A nanobody at the surface of a bacterial S33 domain protein

The surface covered by this nanobody is made mostly of loops, with short stretches of helix beside them. It mixes exposed phenylalanines and small residues such as glycine and alanine with polar side chains. It belongs to the target, a bacterial serine aminopeptidase S33 domain-containing protein. All structures and effects on binding described here come from computation, and none has been measured in a laboratory.

The target sequence, which may be one domain of the protein, is: MGIVHEVCDQIAPALWVYAEDREQASHKGAVFFYHGLGSAKEQSLKELESLAAHGFLAIGIDNRGHGARRYADFEARFSGENPDFGSELIAAVRATAAELPHLIDAYLAEGWIQPEKLGLVGVSMGGYIAYAAILAEPRLKAVSVILGSPYWRESPAESPAHRPERFFPCALLSQNAGQDQAVPAQFARDFHQALQTYYAQAPERLAYFEYPESGHFMREEDWDLCWQRSISWFENNL

The starting nanobody, of 113 residues, is: DVQLQASGGGSVQAGGSLRLSCVASQNVSTFIPIGWYRQVPGSQRERVALIYFVYLEYAGSVEGRFTISRDNAKNSIYLQMNNLKPEDSAVYYCRAQHYKAYWGQGTQVTVSS

The predicted pose of the binder on its target:
Amino acid sequence: MGIVHEVCDQIAPALWVYAEDREQASHKGAVFFYHGLGSAKEQSLKELESLAAHGFLAIGIDNRGHGARRYADFEARFSGENPDFGSELIAAVRATAAELPHLIDAYLAEGWIQPEKLGLVGVSMGGYIAYAAILAEPRLKAVSVILGSPYWRESPAESPAHRPERFFPCALLSQNAGQDQAVPAQFARDFHQALQTYYAQAPERLAYFEYPESGHFMREEDWDLCWQRSISWFENNL
Amino acid sequence: DVQLQASGGGSVQAGGSLRLSCVASQNVSTFIPIGWYRQVPGSQRERVALIYFVYLEYAGSVEGRFTISRDNAKNSIYLQMNNLKPEDSAVYYCRAQHYKAYWGQGTQVTVSS
Repeated sequence: MGIVHEVCDQIAPALWVYAEDREQASHKGAVFFYHGLGSAKEQSLKELESLAAHGFLAIGIDNRGHGARRYADFEARFSGENPDFGSELIAAVRATAAELPHLIDAYLAEGWIQPEKLGLVGVSMGGYIAYAAILAEPRLKAVSVILGSPYWRESPAESPAHRPERFFPCALLSQNAGQDQAVPAQFARDFHQALQTYYAQAPERLAYFEYPESGHFMREEDWDLCWQRSISWFENNL
Repeated sequence: DVQLQASGGGSVQAGGSLRLSCVASQNVSTFIPIGWYRQVPGSQRERVALIYFVYLEYAGSVEGRFTISRDNAKNSIYLQMNNLKPEDSAVYYCRAQHYKAYWGQGTQVTVSS
């Protein structure tokens, strides 16, 4: 018996991936996965299967306006020539993060996930979603942010970076690429420095790693280590 | 499936220029990274330049000398290579990364001292 794939469309389009026994996987931990801009839940299948192989219930979500719920005007909306590109991206980030409490409520009501066993990983746009999700959903126990930023240039005062006091006690791992021109590492790096005071009573719940030779599309060996660190984060904190 | 056809290689003296072209069989989304890689015999393929959306990335050894560009109307990407050095000699490949990699056939670049 191997890895199982299952589609669920409650609240948001979801692809579930788990090893054989869904209930057992949910008790180890449910890990929500949010993909990058222009991607979809199916394009993260390697990562979802990796989570499943470690015993987790992996739940790949299509971000707002992506995948099974793709905006009809996606290419125009998310064009470099659209002067509103940045605000459209952040609007989709906010809307996606705001769904999560409702998604978790629905899954809990069905008994599909466990309240103390909720994790989340987000990559790129999904990394922006991951920081926002911590503020929106206090039931998240462990979060891994990959190539994300807690700072929103279009709405600085509303950025997750402006609310550092609201992150503890969530176990937060952030990982960024030092040569990344799409999502500069400085914002997550600086934010983790600001978070240290708030995590003083449990400093092991806060970690930051930076890959100095990688750009936004990381070197293979850096991605492999980044992903291994994310798996270990969930193993240790869920 | 996307098919990629690379061309434009050749021999030049050090300090010279070449322009590589890569034509895709169909339009590829701007969110799909497309780039140029090179390989010297006995070595792994090295990423030289990458374009996705509005962002450009270059290997440090070619930054300032090479320029990647894209013409979506022609389903094409280009690598303008200026101030070529003997160490730039390699087989150059174009690549599009969707959920799997699609590679063009290589085009040889030879830079003589």

Numbering runs sequentially along each chain and follows no antibody scheme. At the start, the binder's CDR1 places F31 against target L37, G38, F74 and F78. Binder P33, L50 and Y52 gather around target F217, whose backbone forms a hydrogen bond with framework R47. Further along CDR2, F53, Y55 and E57 reach neighbouring target loops. Each step mutates the incumbent, the best design so far, and is compared with it.

The first step is R95→F in CDR3, where the arginine has no steady contact with the target. The mutation is predicted to weaken binding. The variant has no reliable pose, and the starting contacts do not explain the loss.

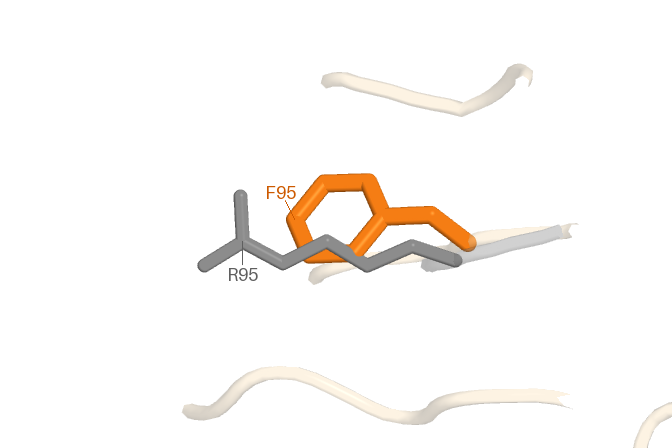
R95→F laid onto the earlier pose, with no target residue near enough to draw; close-ups show the old side chain in gray, the new in orange and target residues in blue. Dashes in these pictures mark polar contacts in a single prediction; the discussion ignores those that don't recur across predictions.

Next comes L50→M/F53→Y/Y55→L, all in CDR2. L50 rests on target F217, F53 on S79, G80 and F85, and Y55 on Q181 and A182. Together they are predicted to diminish binding, and the starting design stays. The placement becomes uncertain, and with three contacting residues altered, none can be singled out.

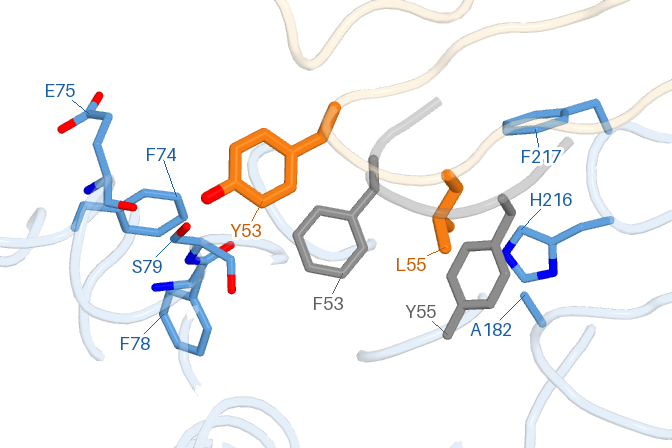
F53→Y and Y55→L with target F74, E75, F78, S79, A182, H216 and F217.

In T30→I/Y52→L/F53→L, the CDR1 threonine has no lasting contact, Y52 lies against target H216 and F217, and F53 covers the patch around F85. This combination is also predicted to weaken binding. No dependable pose emerges, perhaps because leucines offer less flat surface than the rings they replace.

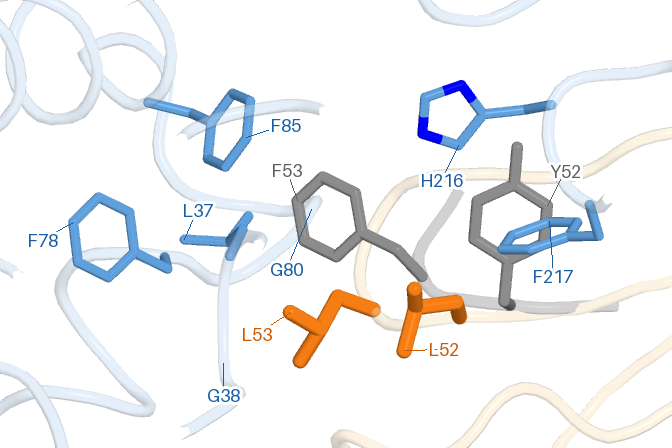
F53→L and Y52→L with target L37, G38, F78, G80, F85, H216 and F217.

Y52→N changes only the ring that meets target H216 and F217. It is predicted to diminish binding. The complex is no longer modelled with confidence; a short polar amide is probably a poor partner for these aromatic side chains.

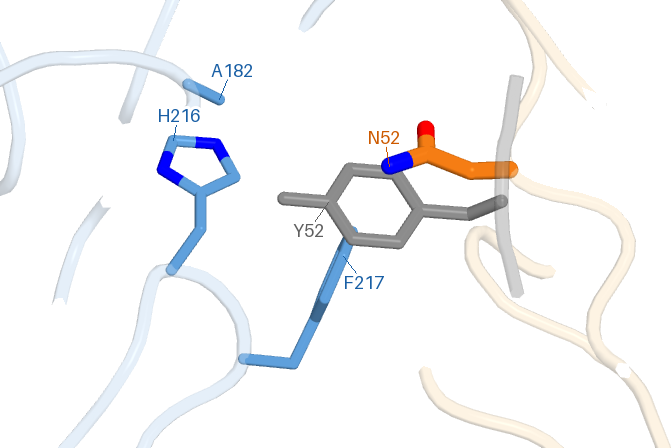
Y52→N with target A182, H216 and F217.

F53→W enlarges the ring lying on target S79, G80 and F85. The tryptophan is predicted to weaken binding. Its pose is unresolved, but the result suggests that aromatic character alone is insufficient and that size or shape matters.

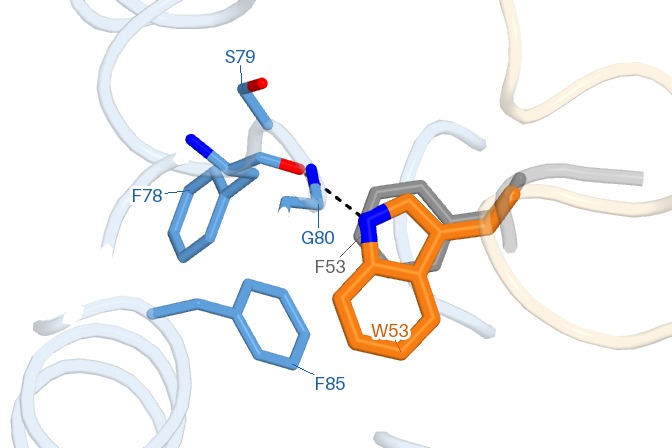
F53→W with target F78, S79, G80 and F85.

The step S29→G/F53→Y/V54→H alters that same phenylalanine, a CDR1 serine without stable contacts, and a valine that grazes target G80. The set is predicted to diminish binding. It yields no trustworthy placement. Added polarity near target F85 may be unwelcome, although the mutations cannot be separated.

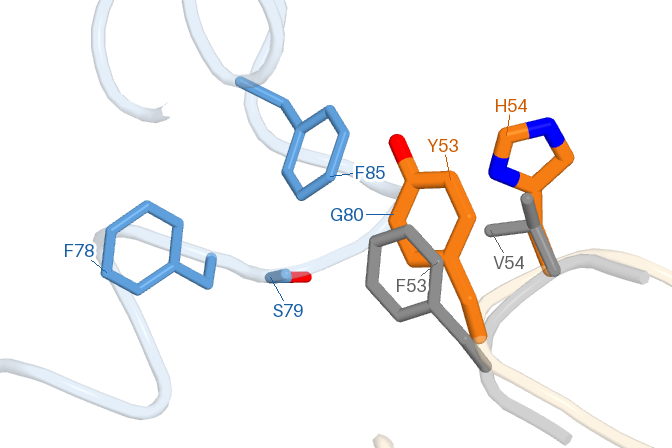
F53→Y and V54→H with target F78, S79, G80 and F85.

F53→L now appears alone, replacing the ring on target S79, G80 and F85 with a branched aliphatic group. It is predicted to weaken binding, again without a settled pose. As both smaller and larger hydrophobic residues fare worse, phenylalanine seems to have a suitable shape for this patch.

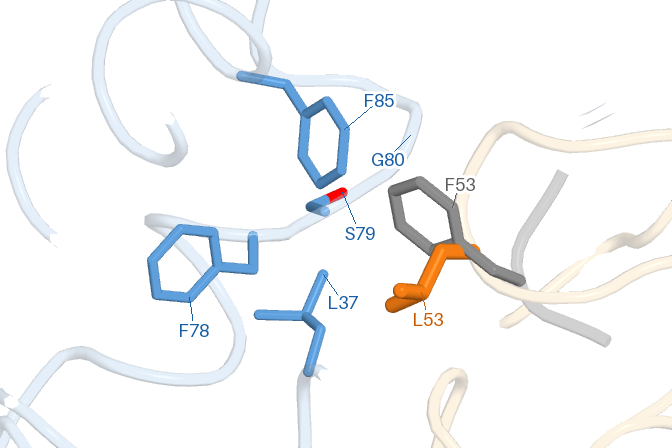
F53→L with target L37, F78, S79, G80 and F85.

S29→N modifies a CDR1 position that has no persistent contact with the target. The asparagine is predicted to diminish binding. The pose becomes doubtful, for reasons the contacts do not reveal.

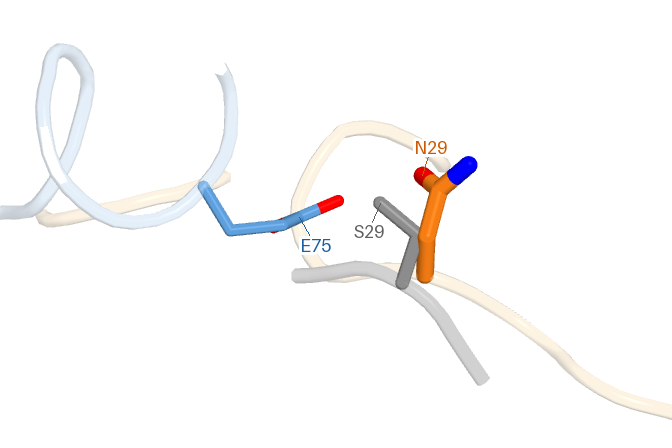
S29→N with target E75.

With Y55→E, an acid replaces the CDR2 ring that rests on target Q181 and A182. This is predicted to weaken binding. No firm pose results, and a flexible charged chain plausibly covers these residues less well than a ring.

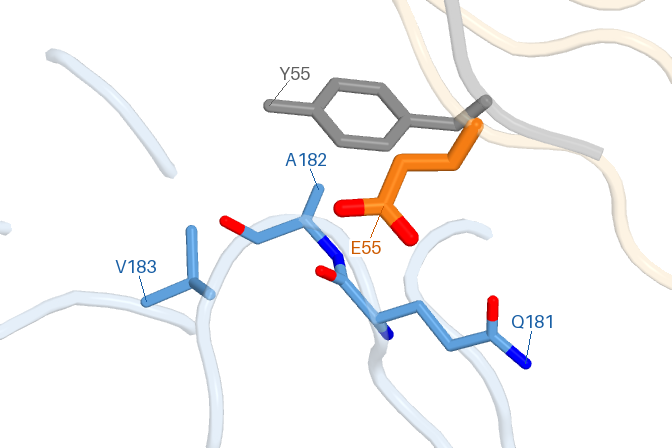
Y55→E laid onto the earlier pose, with target Q181, A182 and V183.

Y55→R puts the opposite charge in place of the same tyrosine, over target Q181 and A182. It too is predicted to diminish binding, so the starting design remains the incumbent. The placement is again unreliable. Since neither charge helps, nor does the earlier combination containing leucine, loss of the ring is the simplest shared explanation.

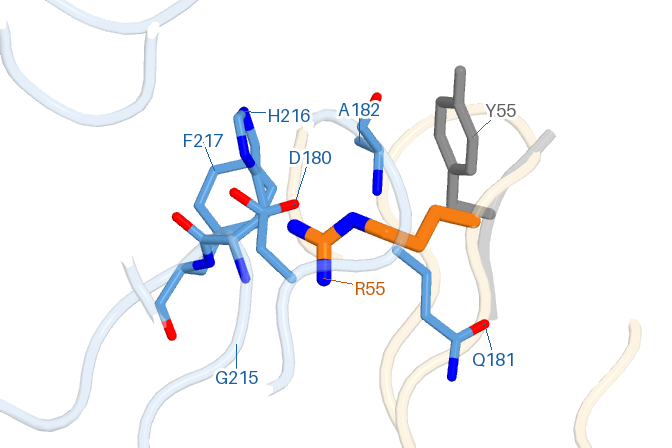
Y55→R laid onto the earlier pose, with target D180, Q181, A182, G215, H216 and F217.

P33→G removes the CDR1 proline that sits against target F217. The mutation is predicted to boost binding and is carried forward. Glycine only brushes F217, and the pose shifts. Binder F31 leaves target L37, G38 and F78, while I32 settles on G38. Binder Y52 gains contact with target A182 and a hydrogen bond to S124. Removing the rigid proline probably gives the binder room or freedom to seat differently.

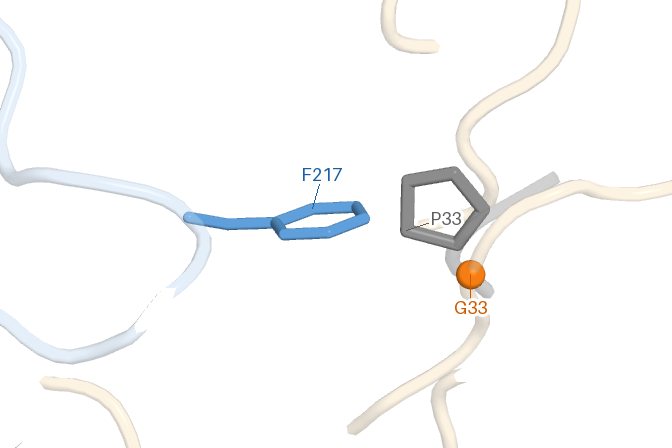
P33→G with target F217.

Y99→D replaces a CDR3 tyrosine that leans on target Q43. It is predicted to strengthen binding, and the variant becomes the incumbent. The aspartate scarcely reaches Q43, but binder R47 gains a hydrogen bond to the backbone of target Q179, and E57 comes against G215. The benefit may therefore be indirect, arising from an adjustment across the interface.

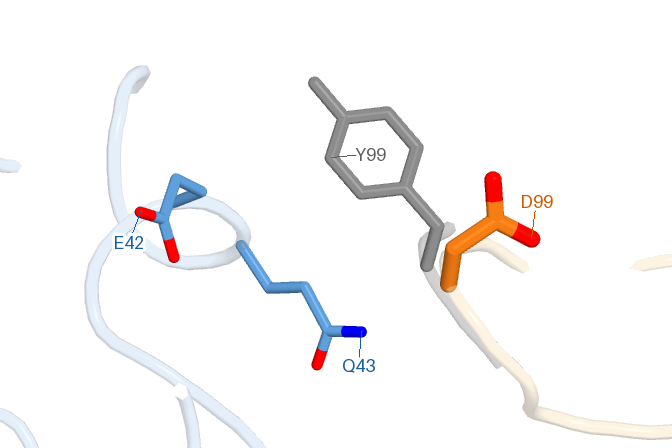
Y99→D with target E42 and Q43.

V54→G removes a CDR2 side chain that now lies on target G80 and F85. The step is predicted to leave binding about the same, and it is not kept. Glycine retains only a faint contact with G80, and the bond from binder R47 to the Q179 backbone disappears. Neither interaction appears essential in this setting.

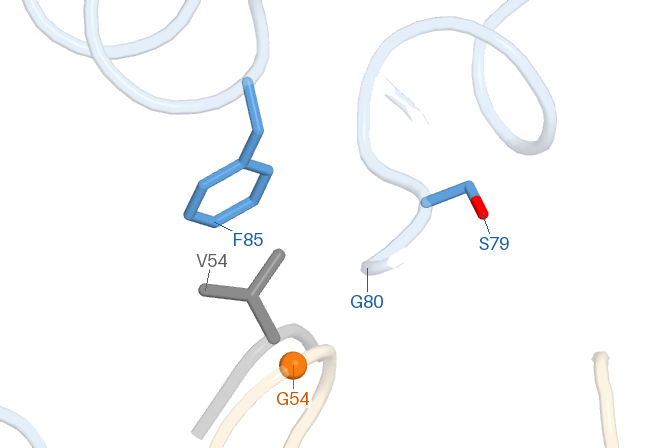
V54→G with target S79, G80 and F85.

The next step is Y52→F/L56→T/R95→F. Y52 bonds to target S124 and lies against A182, H216 and F217; L56 skims Q181, and R95 just reaches F217. The trio is predicted to boost binding, and all three mutations enter the incumbent. F52 keeps the packing without the S124 bond, T56 stays marginal, and F95 rests on target F217. The R47 bond to the Q179 backbone is lost. A fuller aromatic enclosure of F217 could explain the gain, but no mutation is isolated here. R95→F alone was unfavourable in the starting design, so its effect may depend on the shifted pose or the accompanying mutations.

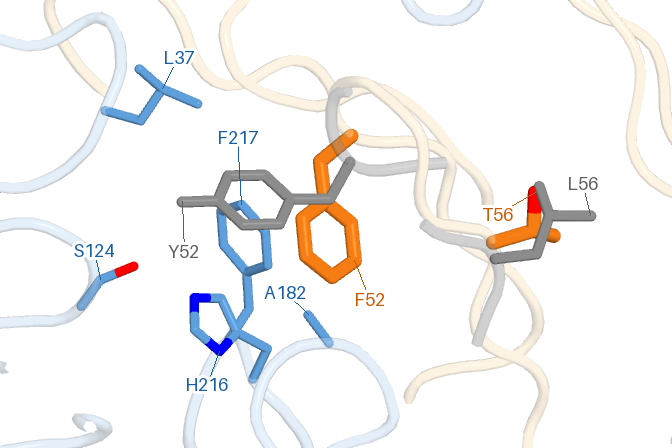
Y52→F and L56→T with target L37, S124, A182, H216 and F217.

Q97→E gives a negative charge to a CDR3 side chain that lies against target F217. This mutation is predicted to weaken binding greatly and is discarded. The variant has no reliable pose. The two side chains are similar in shape, which points to a cost of placing a carboxylate beside the nonpolar ring.

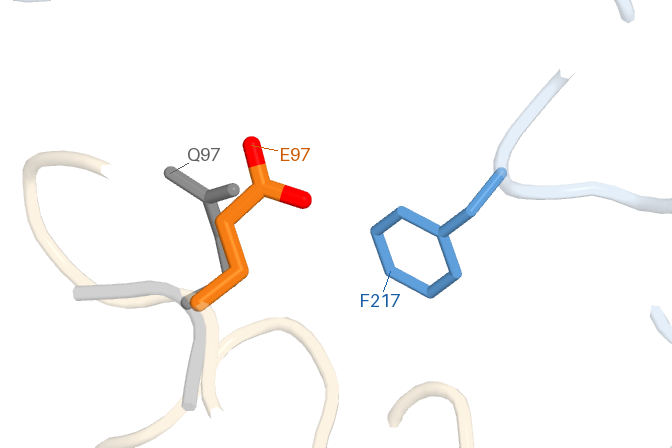
Q97→E with target F217.

T30→S/V54→G/Q97→E combines that mutation, next to target F217, with changes to a threonine that grazes E75 and the valine on G80 and F85. The combination is predicted to diminish binding, and the incumbent stands. S30 and G54 make only slight contact with E75 and G80, respectively, while E97 does rest on F217. Glutamate can thus be accommodated, though its charge may still be costly. The contacts do not explain why the loss is smaller than with Q97→E alone.

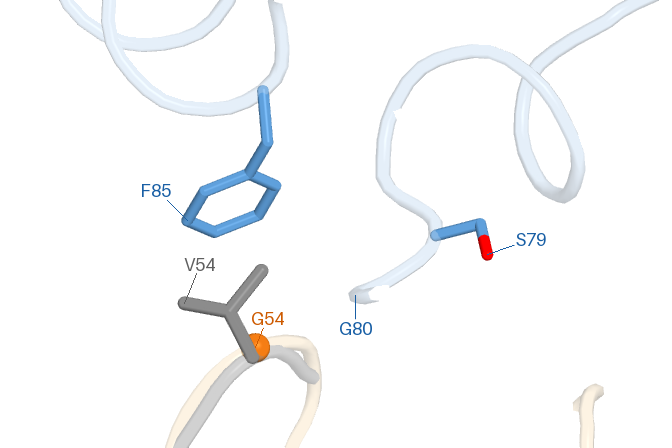
V54→G with target S79, G80 and F85.

The best design overall carries P33→G/Y52→F/L56→T/R95→F/Y99→D. It is predicted to strengthen binding greatly relative to the start, and its interface is modelled with confidence.

Its sequence is: DVQLQASGGGSVQAGGSLRLSCVASQNVSTFIGIGWYRQVPGSQRERVALIFFVYTEYAGSVEGRFTISRDNAKNSIYLQMNNLKPEDSAVYYCFAQHDKAYWGQGTQVTVSS

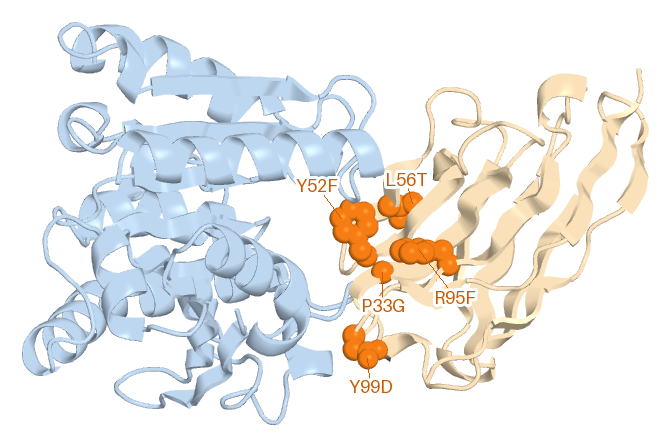
The final complex, with the target in pale blue, the binder in pale orange and the side chains that differ from the start as orange spheres.

For this target, the predictions favor a binder that surrounds target F217 with uncharged side chains: L50, F52, F95 and Q97, with the ring at 52 also covering target A182 and H216. They favor phenylalanine at binder position 53, finally placed against target L37, F78 and F85, and tyrosine at 55, against F85 and A182. Glycine is preferred to proline at 33, with neighbouring I32 on target G38 and S39, and aspartate to tyrosine at 99. Valine at 54 appears dispensable.

Hydrogen bonds complete the modelled interface, joining binder Q44 to target E221, R47 to Q179, E57 to the backbone of Q181 and H216, and the Y58 backbone to Q181. Binder E57 also lies near the like charge of target D180, a possible liability that remains untested. The predictions argue against glutamate at 97 and, in the starting design where they were tried, against asparagine at 29, nonaromatic residues at 52 or 55, and substitutes for phenylalanine at 53.